# Designing a minibinder against a Halogeometricum limi DUF7344 protein

An arginine on a helix near the target's N-terminus gives this site its character, placing a positive charge beside a strip of leucines, alanines and glutamates. The target is the DUF7344 domain-containing protein from Halogeometricum limi, and the binder is a helical minibinder of 70 residues.

Target sequence: MTSPSLQRDAVYGLLGHRIRRAIVVTARAQDVPTPLSEMTSAVANAIAEQTQTATPDGPMRLSRLEVQLHHTHLPKLEMAGVLTYDADAQLVTEFDADELELLSQASDTLEAEFGGATAAE

Starting binder sequence: SSIIEKVIKIFEEYVKEYSPEAVEKFESIVEKFAGKSDKNITLLLIFILERAFSLLGYDDDEINEILSKL

Structure prediction before any mutation:
């Protein structure tokens, strides 16, 4: 049972991290069940696009990201009620489709209103 | 005060000196999307706040500090 007070504090810490934001942004395009490895790749691609980085650290960085998703980020998003993560199977098995659609629409609206000024993101 | 009021006030605190227009756009977006949410309004509004600061060029450390004020 998730308390309302915990939900508010968890959300403040939850969406302050770039990785968890990237999970939320990419989740709409994912078919469930989504293997951890596919989630990791989608998140890495989303982060690379946002930073416009040509950073050369490839496979080692993906391994570190996958560890962080498995141990930290997917469990925190599950606690917030955004998704269900089966840690034993390493599968994201459910997304809250209505909540993800609202988040996606909000992100698109913000991009349209604020992203056009500098275009870097 | 409500989460809506807190989110708008924090955005205004950091952005009004640079762009009063951006504050007006942000308020409009918050009002539009707050009316659509009936389950996780806090998650939605914090996501909107965080994304807006990110698009305005704030880095993760700056955004995390700002969010700690909520």
């Amino acid at each position: 049972m998730t308390s309302p007070s915990l939900q508010r504090d968890a959300v403040y810490g939850l969406l302050g991290h770039r990785i968890r934001r990237a999970i939320v942004v990419t989740a709409r395009a994912q078919d469930v069940p989504t293997p951890l490895s596919e989630m990791t790749s989608a998140v890495a691609n989303a982060i690379a696009e946002q930073t416009q980085t040509a950073t050369p650290d490839g496979p080692m960085r993906l391994s570190r990201l996958e560890v962080q998703l498995h141990h930290t980020h997917l469990p925190k998003l599950e606690m917030a009620g955004v998704l269900t993560y089966d840690a034993d199977a390493q599968l994201v098995t459910e997304f809250d489709a209505d909540e993800l659609e609202l988040l996606s629409q909000a992100s698109d609206t913000l991009e349209a209103e604020f992203g056009g000024a500098t275009a870097a993101e | 005060s409500s989460i809506i009021e807190k989110v708008i006030k924090i955005f205004e605190e950091y952005v009004k000196e640079y762009s009063p227009e951006a504050v007006e756009k942000f308020e409009s977006i918050v009002e539009k999307f707050a009316g659509k949410s009936d389950k996780n309004i806090t998650l939605l509004l914090i996501f909107i706040l965080e994304r807006a600061f990110s698009l305005l060029g704030y880095d993760d450390d700056e955004i995390n500090e700002i969010l700690s004020k909520l």

All structures and outcomes here are computed predictions, untested by experiment.

At the start, binder helix 3 runs through the middle of the site, with E50 forming a salt bridge to that arginine, target R21. Binder helix 2 lies along the target helix that carries L102, A106, L110 and F114. Each round makes one or two substitutions in the working design, the best binder found up to that point.

## Round 1: F26→H and E50→D

With F26→H in helix 2 and E50→D in helix 3, the variant severely underperforms the starting design in silico. Beforehand, binder F26 only grazes target F114, while binder E50 lies against target L15 and G16 and pairs with R21. The variant cannot be placed reliably, so its contacts are unknown. The shorter aspartate may fall short of the arginine, or histidine may disturb the binder's own packing. Neither is kept.

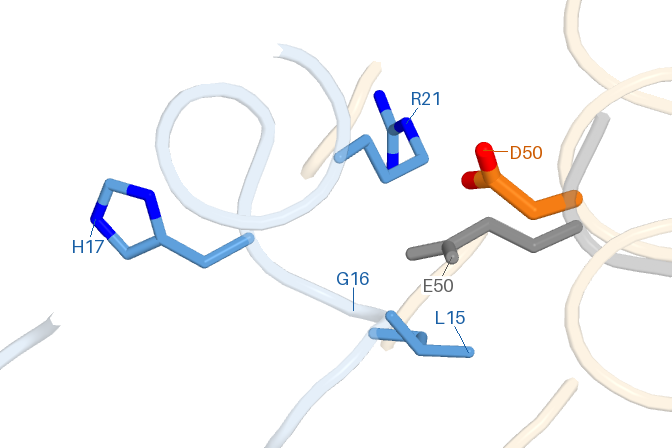
E50→D near target L15, G16, H17 and R21, with the variant overlaid on the earlier pose, the old side chain in gray, the new one in orange and target residues in blue. Throughout, dashed lines are the polar contacts of just the one model drawn; the text goes by what most predictions agree on, which may be fewer bonds.

## Round 2: F33→Q and K36→W

The helix 2 substitutions F33→Q and K36→W underperform by a wide margin in silico. In the working design, binder F33 covers target Q105, A106 and T109, and binder K36 rests on target L102. No dependable pose emerges for the variant. Replacing a flat nonpolar ring with an amide plausibly spoils the packing between helices, though the bulky tryptophan could also be responsible. Both are dropped.

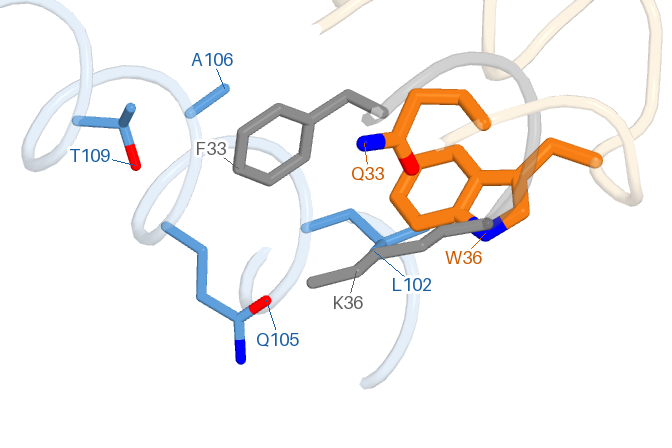
F33→Q and K36→W, overlaid on the earlier pose, with target L102, Q105, A106 and T109.

## Round 3: E13→K and N40→G

Combining E13→K in helix 1 with N40→G in the loop before helix 3 leaves predicted performance about level. Binder position 13 has no lasting target contact in either form. Binder N40 brushes target E99, and the glycine brushes A80 as well. The pose shifts, adding contacts such as a salt bridge from binder K25 to target E113 but losing the hydrogen bond from binder R51 to target S107. The starting design stays.

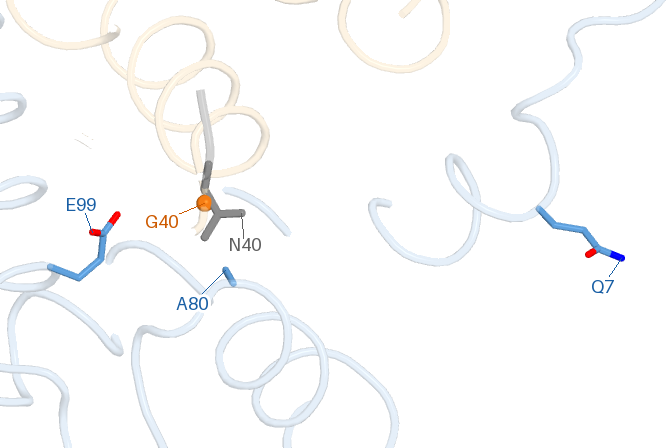
N40→G with target Q7, A80 and E99.

## Round 4: I46→T and N64→A

I46→T in helix 3 and N64→A in helix 4 together roughly match the working design in silico. Binder I46 packs against target V11 and Y12, whereas the threonine meets H17 in a shifted pose. Binder position 64 goes from skimming target G16 to nestling against A10, V11 and L14. Nonpolar packing lost at one position may be recovered at the other. The pair is not carried forward.

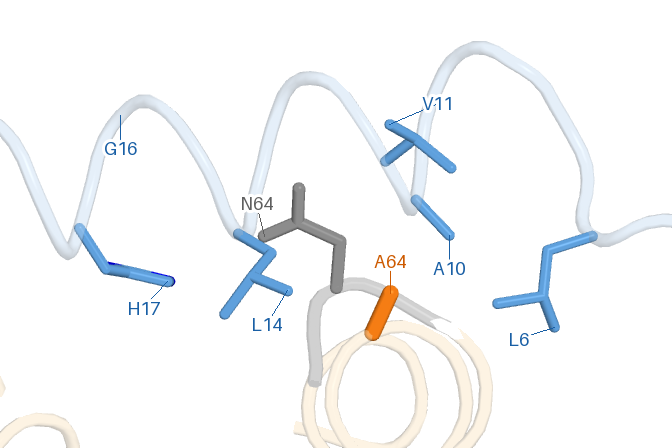
N64→A with target L6, A10, V11, L14, G16 and H17.

## Round 5: D61→E

In helix 4, D61→E makes no appreciable difference in silico. The side chain lengthens and keeps its charge, but neither version holds a contact with the target. The salt bridge from binder K25 to target E113 appears again without evident benefit, and D61 stays.

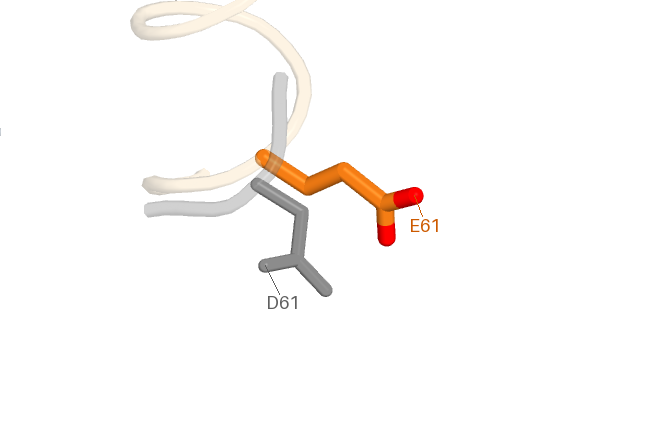
D61→E, with no target residue near enough to draw.

## Round 6: L43→F

L43→F, early in helix 3, outperforms the working design in silico. The leucine touches target V82 and E99, while the phenylalanine reaches a nonpolar cluster of target L77, A80, V82 and L103. The larger ring probably fills this patch more completely. The pose also shifts, bringing binder F47 against target R21 and binder E50 against target H17, and binder K25 pairs with target E113. F43 enters the working design.

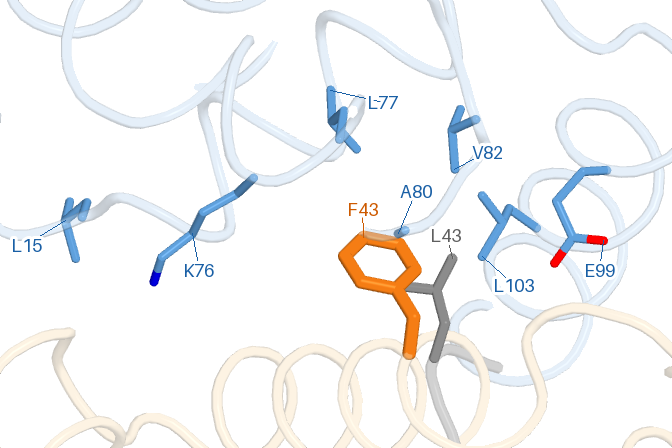
L43→F among target L15, K76, L77, A80, V82, E99 and L103.

## Round 7: R51→E and I63→Q

A variant carrying R51→E in helix 3 and I63→Q in helix 4 greatly underperforms the new working design in silico. Binder R51 lies against target L110 and the like-charged R21, hydrogen-bonds to S107 and forms a salt bridge with E111. Binder I63 makes only glancing contact with target H17. The variant has no trustworthy pose. Repulsion between the new glutamate and target E111 is a reasonable guess, but the substitutions are not separated. Both are discarded.

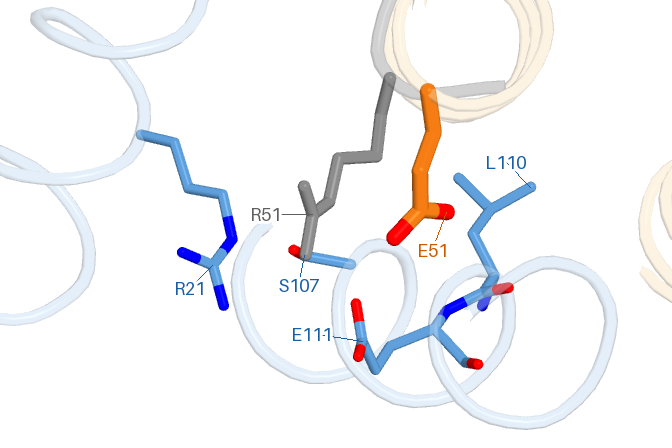
R51→E, overlaid on the earlier pose, with target R21, S107, L110 and E111.

## Round 8: D60→L

The helix 4 substitution D60→L underperforms in silico. The aspartate sits against target L14 and L15 and hydrogen-bonds to the L15 backbone. Leucine only skims target L14 and R18, and binder R51 loses its packing against target R21. A leucine side chain cannot hydrogen-bond, so the change may remove a polar anchor for this helix. D60 is retained.

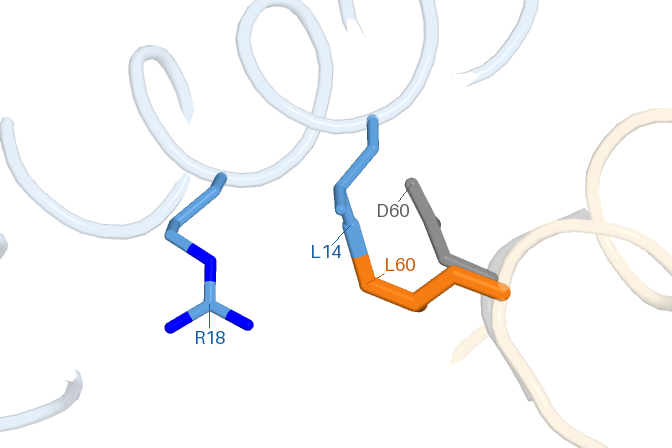
D60→L near target L14 and R18, with the old binder overlaid on the new pose.

## Round 9: R51→Y

R51→Y performs on a par with the working design in silico. Tyrosine preserves the packing against target R21 and L110, lies against S107 and E111, and replaces the salt bridge to E111 with a hydrogen bond. Positive charge therefore seems dispensable here if a large side chain can both pack and donate a hydrogen bond. The working design keeps R51.

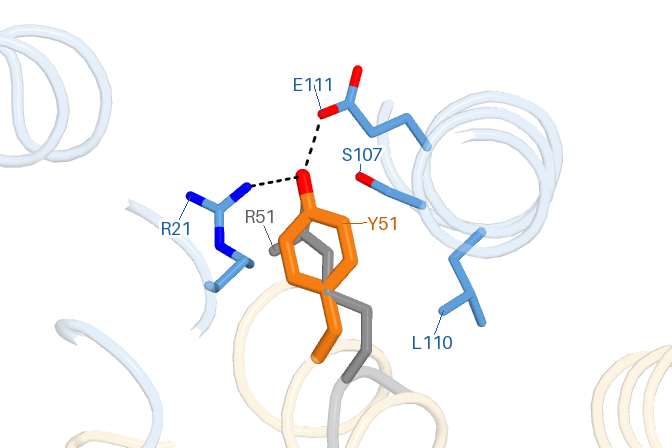
R51→Y with target R21, S107, L110 and E111.

## Round 10: L44→Y

With L44→Y in helix 3, the binder underperforms in silico. Leucine rests on target L102, and tyrosine adds a hydrogen bond to that residue's backbone and packing against L103. Among other rearrangements, binder F33 loses target L102, binder F11 loses target F114, and binder D38 approaches the like-charged target E99. Making room for the ring may cost more than its new contacts return. L44 stays.

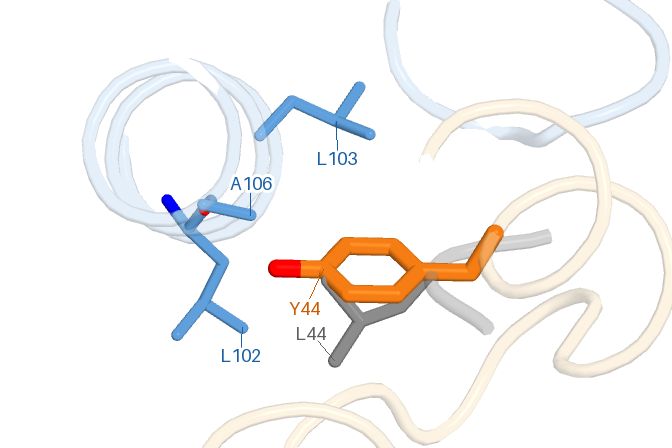
L44→Y with target L102, L103 and A106.

## Round 11: L55→Y

Toward the far end of helix 3, L55→Y underperforms the working design in silico. Both side chains contact target L110, E111 and F114, and tyrosine extends to G115. However, binder R51 loses its bonds to target S107 and E111, and binder F47 parts from target R21. The extra bulk appears to unsettle neighbouring interactions, and the leucine is kept.

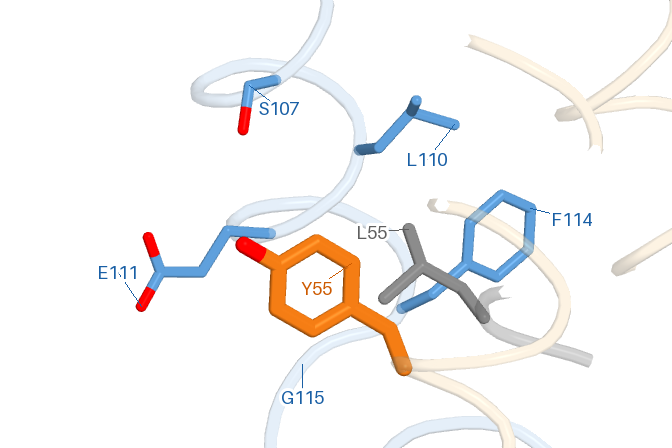
L55→Y with target S107, L110, E111, F114 and G115.

## Round 12: K16→G and S37→A

Predicted performance is essentially unchanged by K16→G in helix 1 and S37→A in the loop after helix 2. Binder position 16 has no persistent target contact, and position 37 only grazes target L102 as either serine or alanine. Such peripheral positions probably matter little to the interface. Neither substitution is adopted.

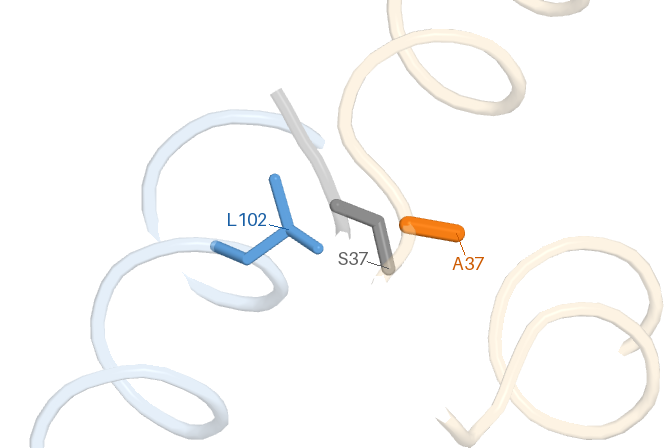
S37→A beside target L102.

## Round 13: I48→F and I63→T

Together, I48→F in helix 3 and I63→T in helix 4 underperform heavily in silico. Binder I48 fits against target A106 and L110, but phenylalanine retains only A106. Threonine at binder position 63 gives up a faint contact with target H17. The ring may be too large for the space between helices, although position 63 also changes in the poor variant of round 7 and could contribute. Both isoleucines remain.

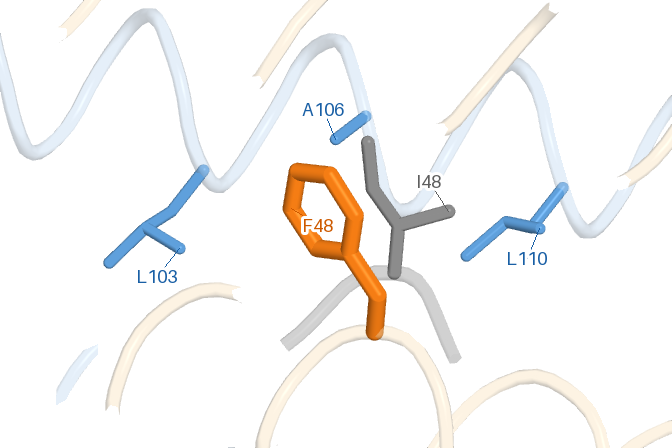
I48→F with target L103, A106 and L110.

## Round 14: S54→E and Y58→F

S54→E in helix 3, paired with Y58→F in the following loop, outperforms the working design in silico. Binder S54 scarcely reaches target H17, whereas glutamate lies against R18 and forms salt bridges with R18 and R21. Binder position 58 has no stable target contact before or after. Charge pairing with the arginines is the likelier explanation, though it is not tested alone. Both substitutions join F43 in the working design.

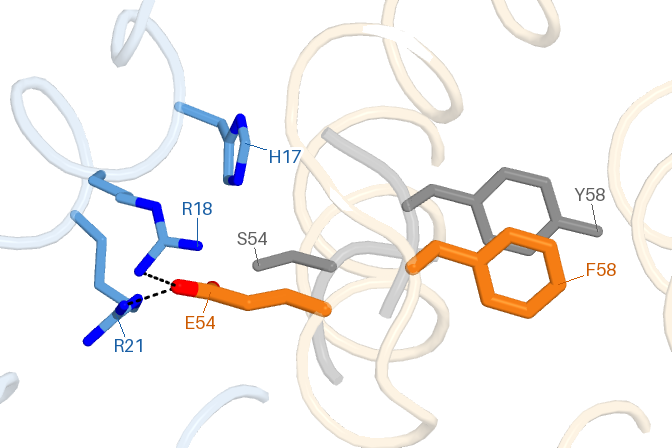
S54→E and Y58→F with target H17, R18 and R21.

## Round 15: K36→R

K36→R in helix 2 comes out about even with the working design in silico. Arginine keeps the lysine's contact with target L102 and adds a hydrogen bond to Q105. That bond may be worth little at the edge of the interface, where water competes for both partners. K36 stays.

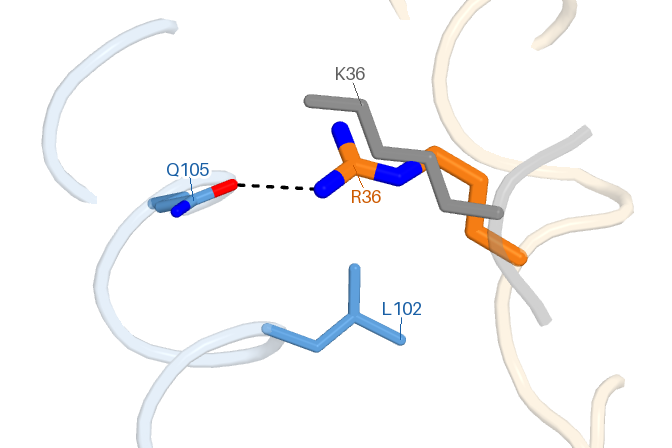
K36→R with target L102 and Q105.

## Round 16: F47→Y and F58→Y

The variant with F47→Y in helix 3 and the loop reversion F58→Y outperforms the working design in silico. At binder position 47, both rings touch target R21 and L103, but tyrosine meets V24 in place of S107. Binder position 58 still holds no target contact. A ring with a polar tip may suit this border between nonpolar and charged surface, though the reversion could play a part. Both are carried forward.

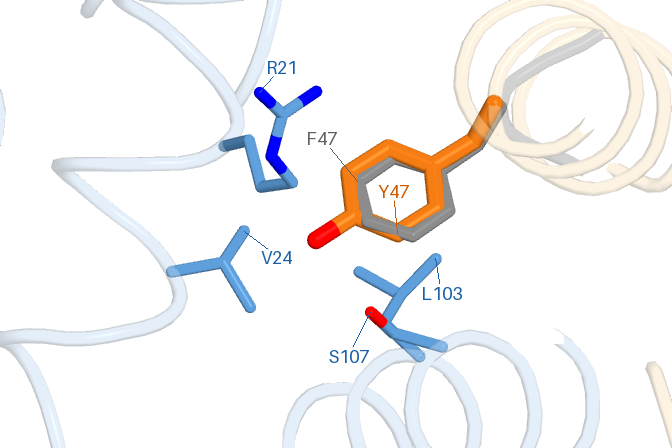
F47→Y with target R21, V24, L103 and S107.

## Round 17: N40→G and Y47→F

Pairing N40→G with the reversion Y47→F gives a binder that underperforms in silico. Binder N40 now packs against target A80, while glycine only brushes A80 and E99. Binder F47 trades target V24 back for S107. Elsewhere, binder F43 gains target R20 and V24, but binder K39 loses its salt bridge to target D96 and binder R51 slips off target R21. Since N40→G is tolerated in round 3, the result hints that tyrosine matters, but that earlier background differs. N40 and Y47 are retained.

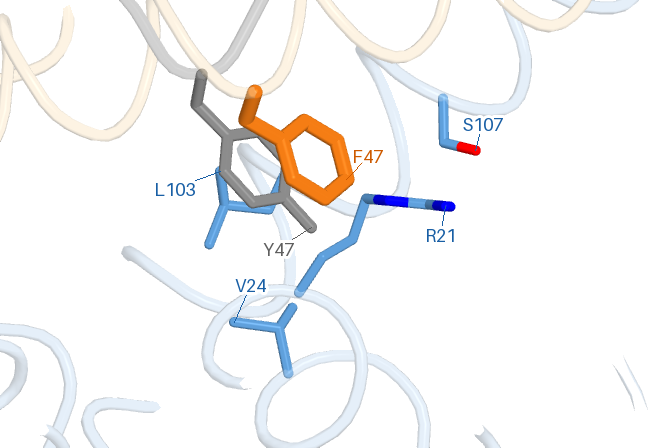
Y47→F with target R21, V24, L103 and S107.

## Round 18: D61→E

Applied to the current working design, D61→E brings no clear change in silico. Aspartate has no steady partner on the target, and glutamate just reaches target L14. Hydrogen bonds appear from binder R51 to target S107 and from binder N64 to the backbone of target L14. The contacts do not explain why no gain follows. D61 remains.

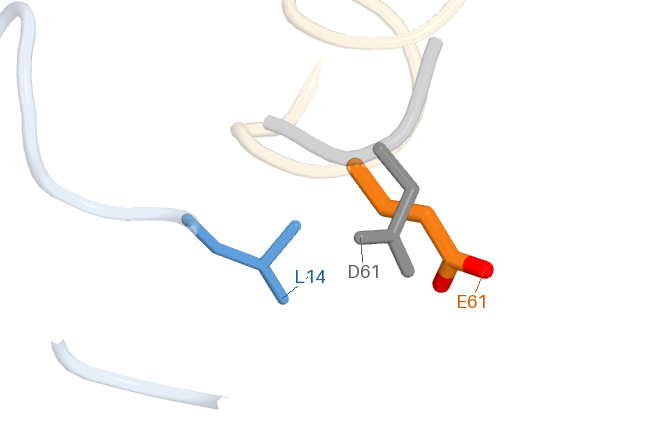
D61→E beside target L14.

## Round 19: F43→M and Y47→D

The helix 3 substitutions F43→M and Y47→D drastically underperform in silico. Binder F43 contacts target L77, A80 and L103, while methionine touches A80 and V82. Binder Y47 spans target R21, V24 and L103, while aspartate hardly reaches L103 and forms no salt bridge with R21. Binder F33 also loses target L102. Removing both rings probably leaves the centre of the interface poorly filled, though their shares cannot be separated. Neither substitution is kept.

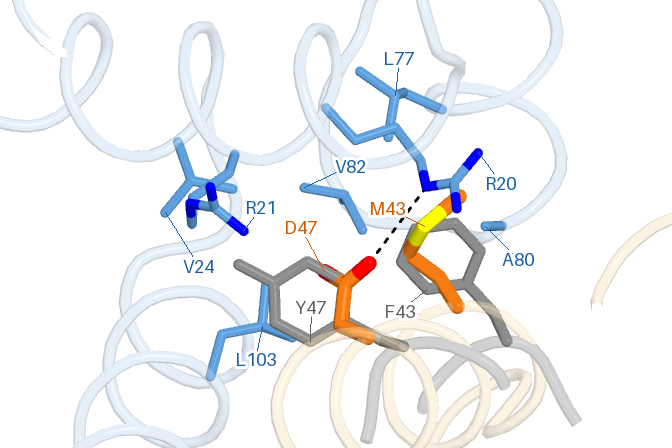
F43→M and Y47→D with target R20, R21, V24, L77, A80, V82 and L103.

## The final design

The best design is the one from round 16, which carries L43→F, F47→Y and S54→E relative to the start. It far outperforms the starting design in silico, and its interface is predicted with confidence.

Final binder sequence: SSIIEKVIKIFEEYVKEYSPEAVEKFESIVEKFAGKSDKNITFLLIYILERAFELLGYDDDEINEILSKL

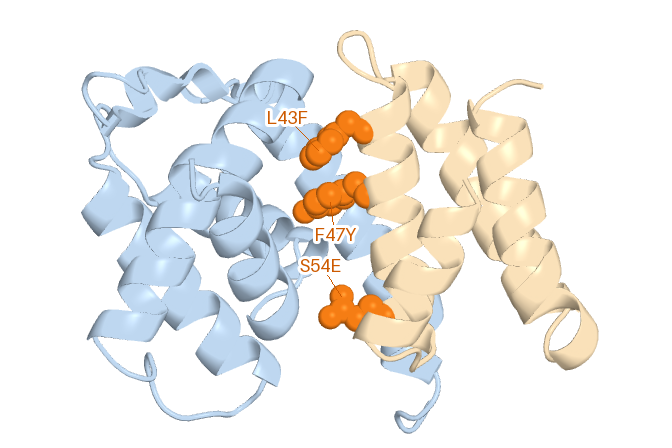
The final complex, with the target in pale blue, the binder in pale orange and side chains that differ from the start as orange spheres.

## What this target wants from a binder

The predictions favor an interface built around binder helix 3, with aromatic rings at positions 43 and 47. Binder F43, against target L77, A80 and L103, is the only gain demonstrated by a single substitution. Paired substitutions support tyrosine at 47, against target R21, V24 and L103, and glutamate at 54, paired with target R21. Binder position 51 accepts arginine or tyrosine, both able to pack and bond to target E111. At binder position 60, aspartate is favored over leucine and ends up paired with target R18.

Along the target helix from L102 to F114, the predictions favor keeping the binder's aliphatic L44, I48 and L55, with I29 and F33 packing alongside from helix 2. Tyrosine at 44 or 55 is best avoided even though it adds local contacts. The largest predicted losses all come from paired substitutions, so the remaining cautions are less certain: avoid stripping the rings from binder positions 33, 43 and 47, enlarging I48, shortening E50, making I63 polar, or placing an acid at 51 beside target E111.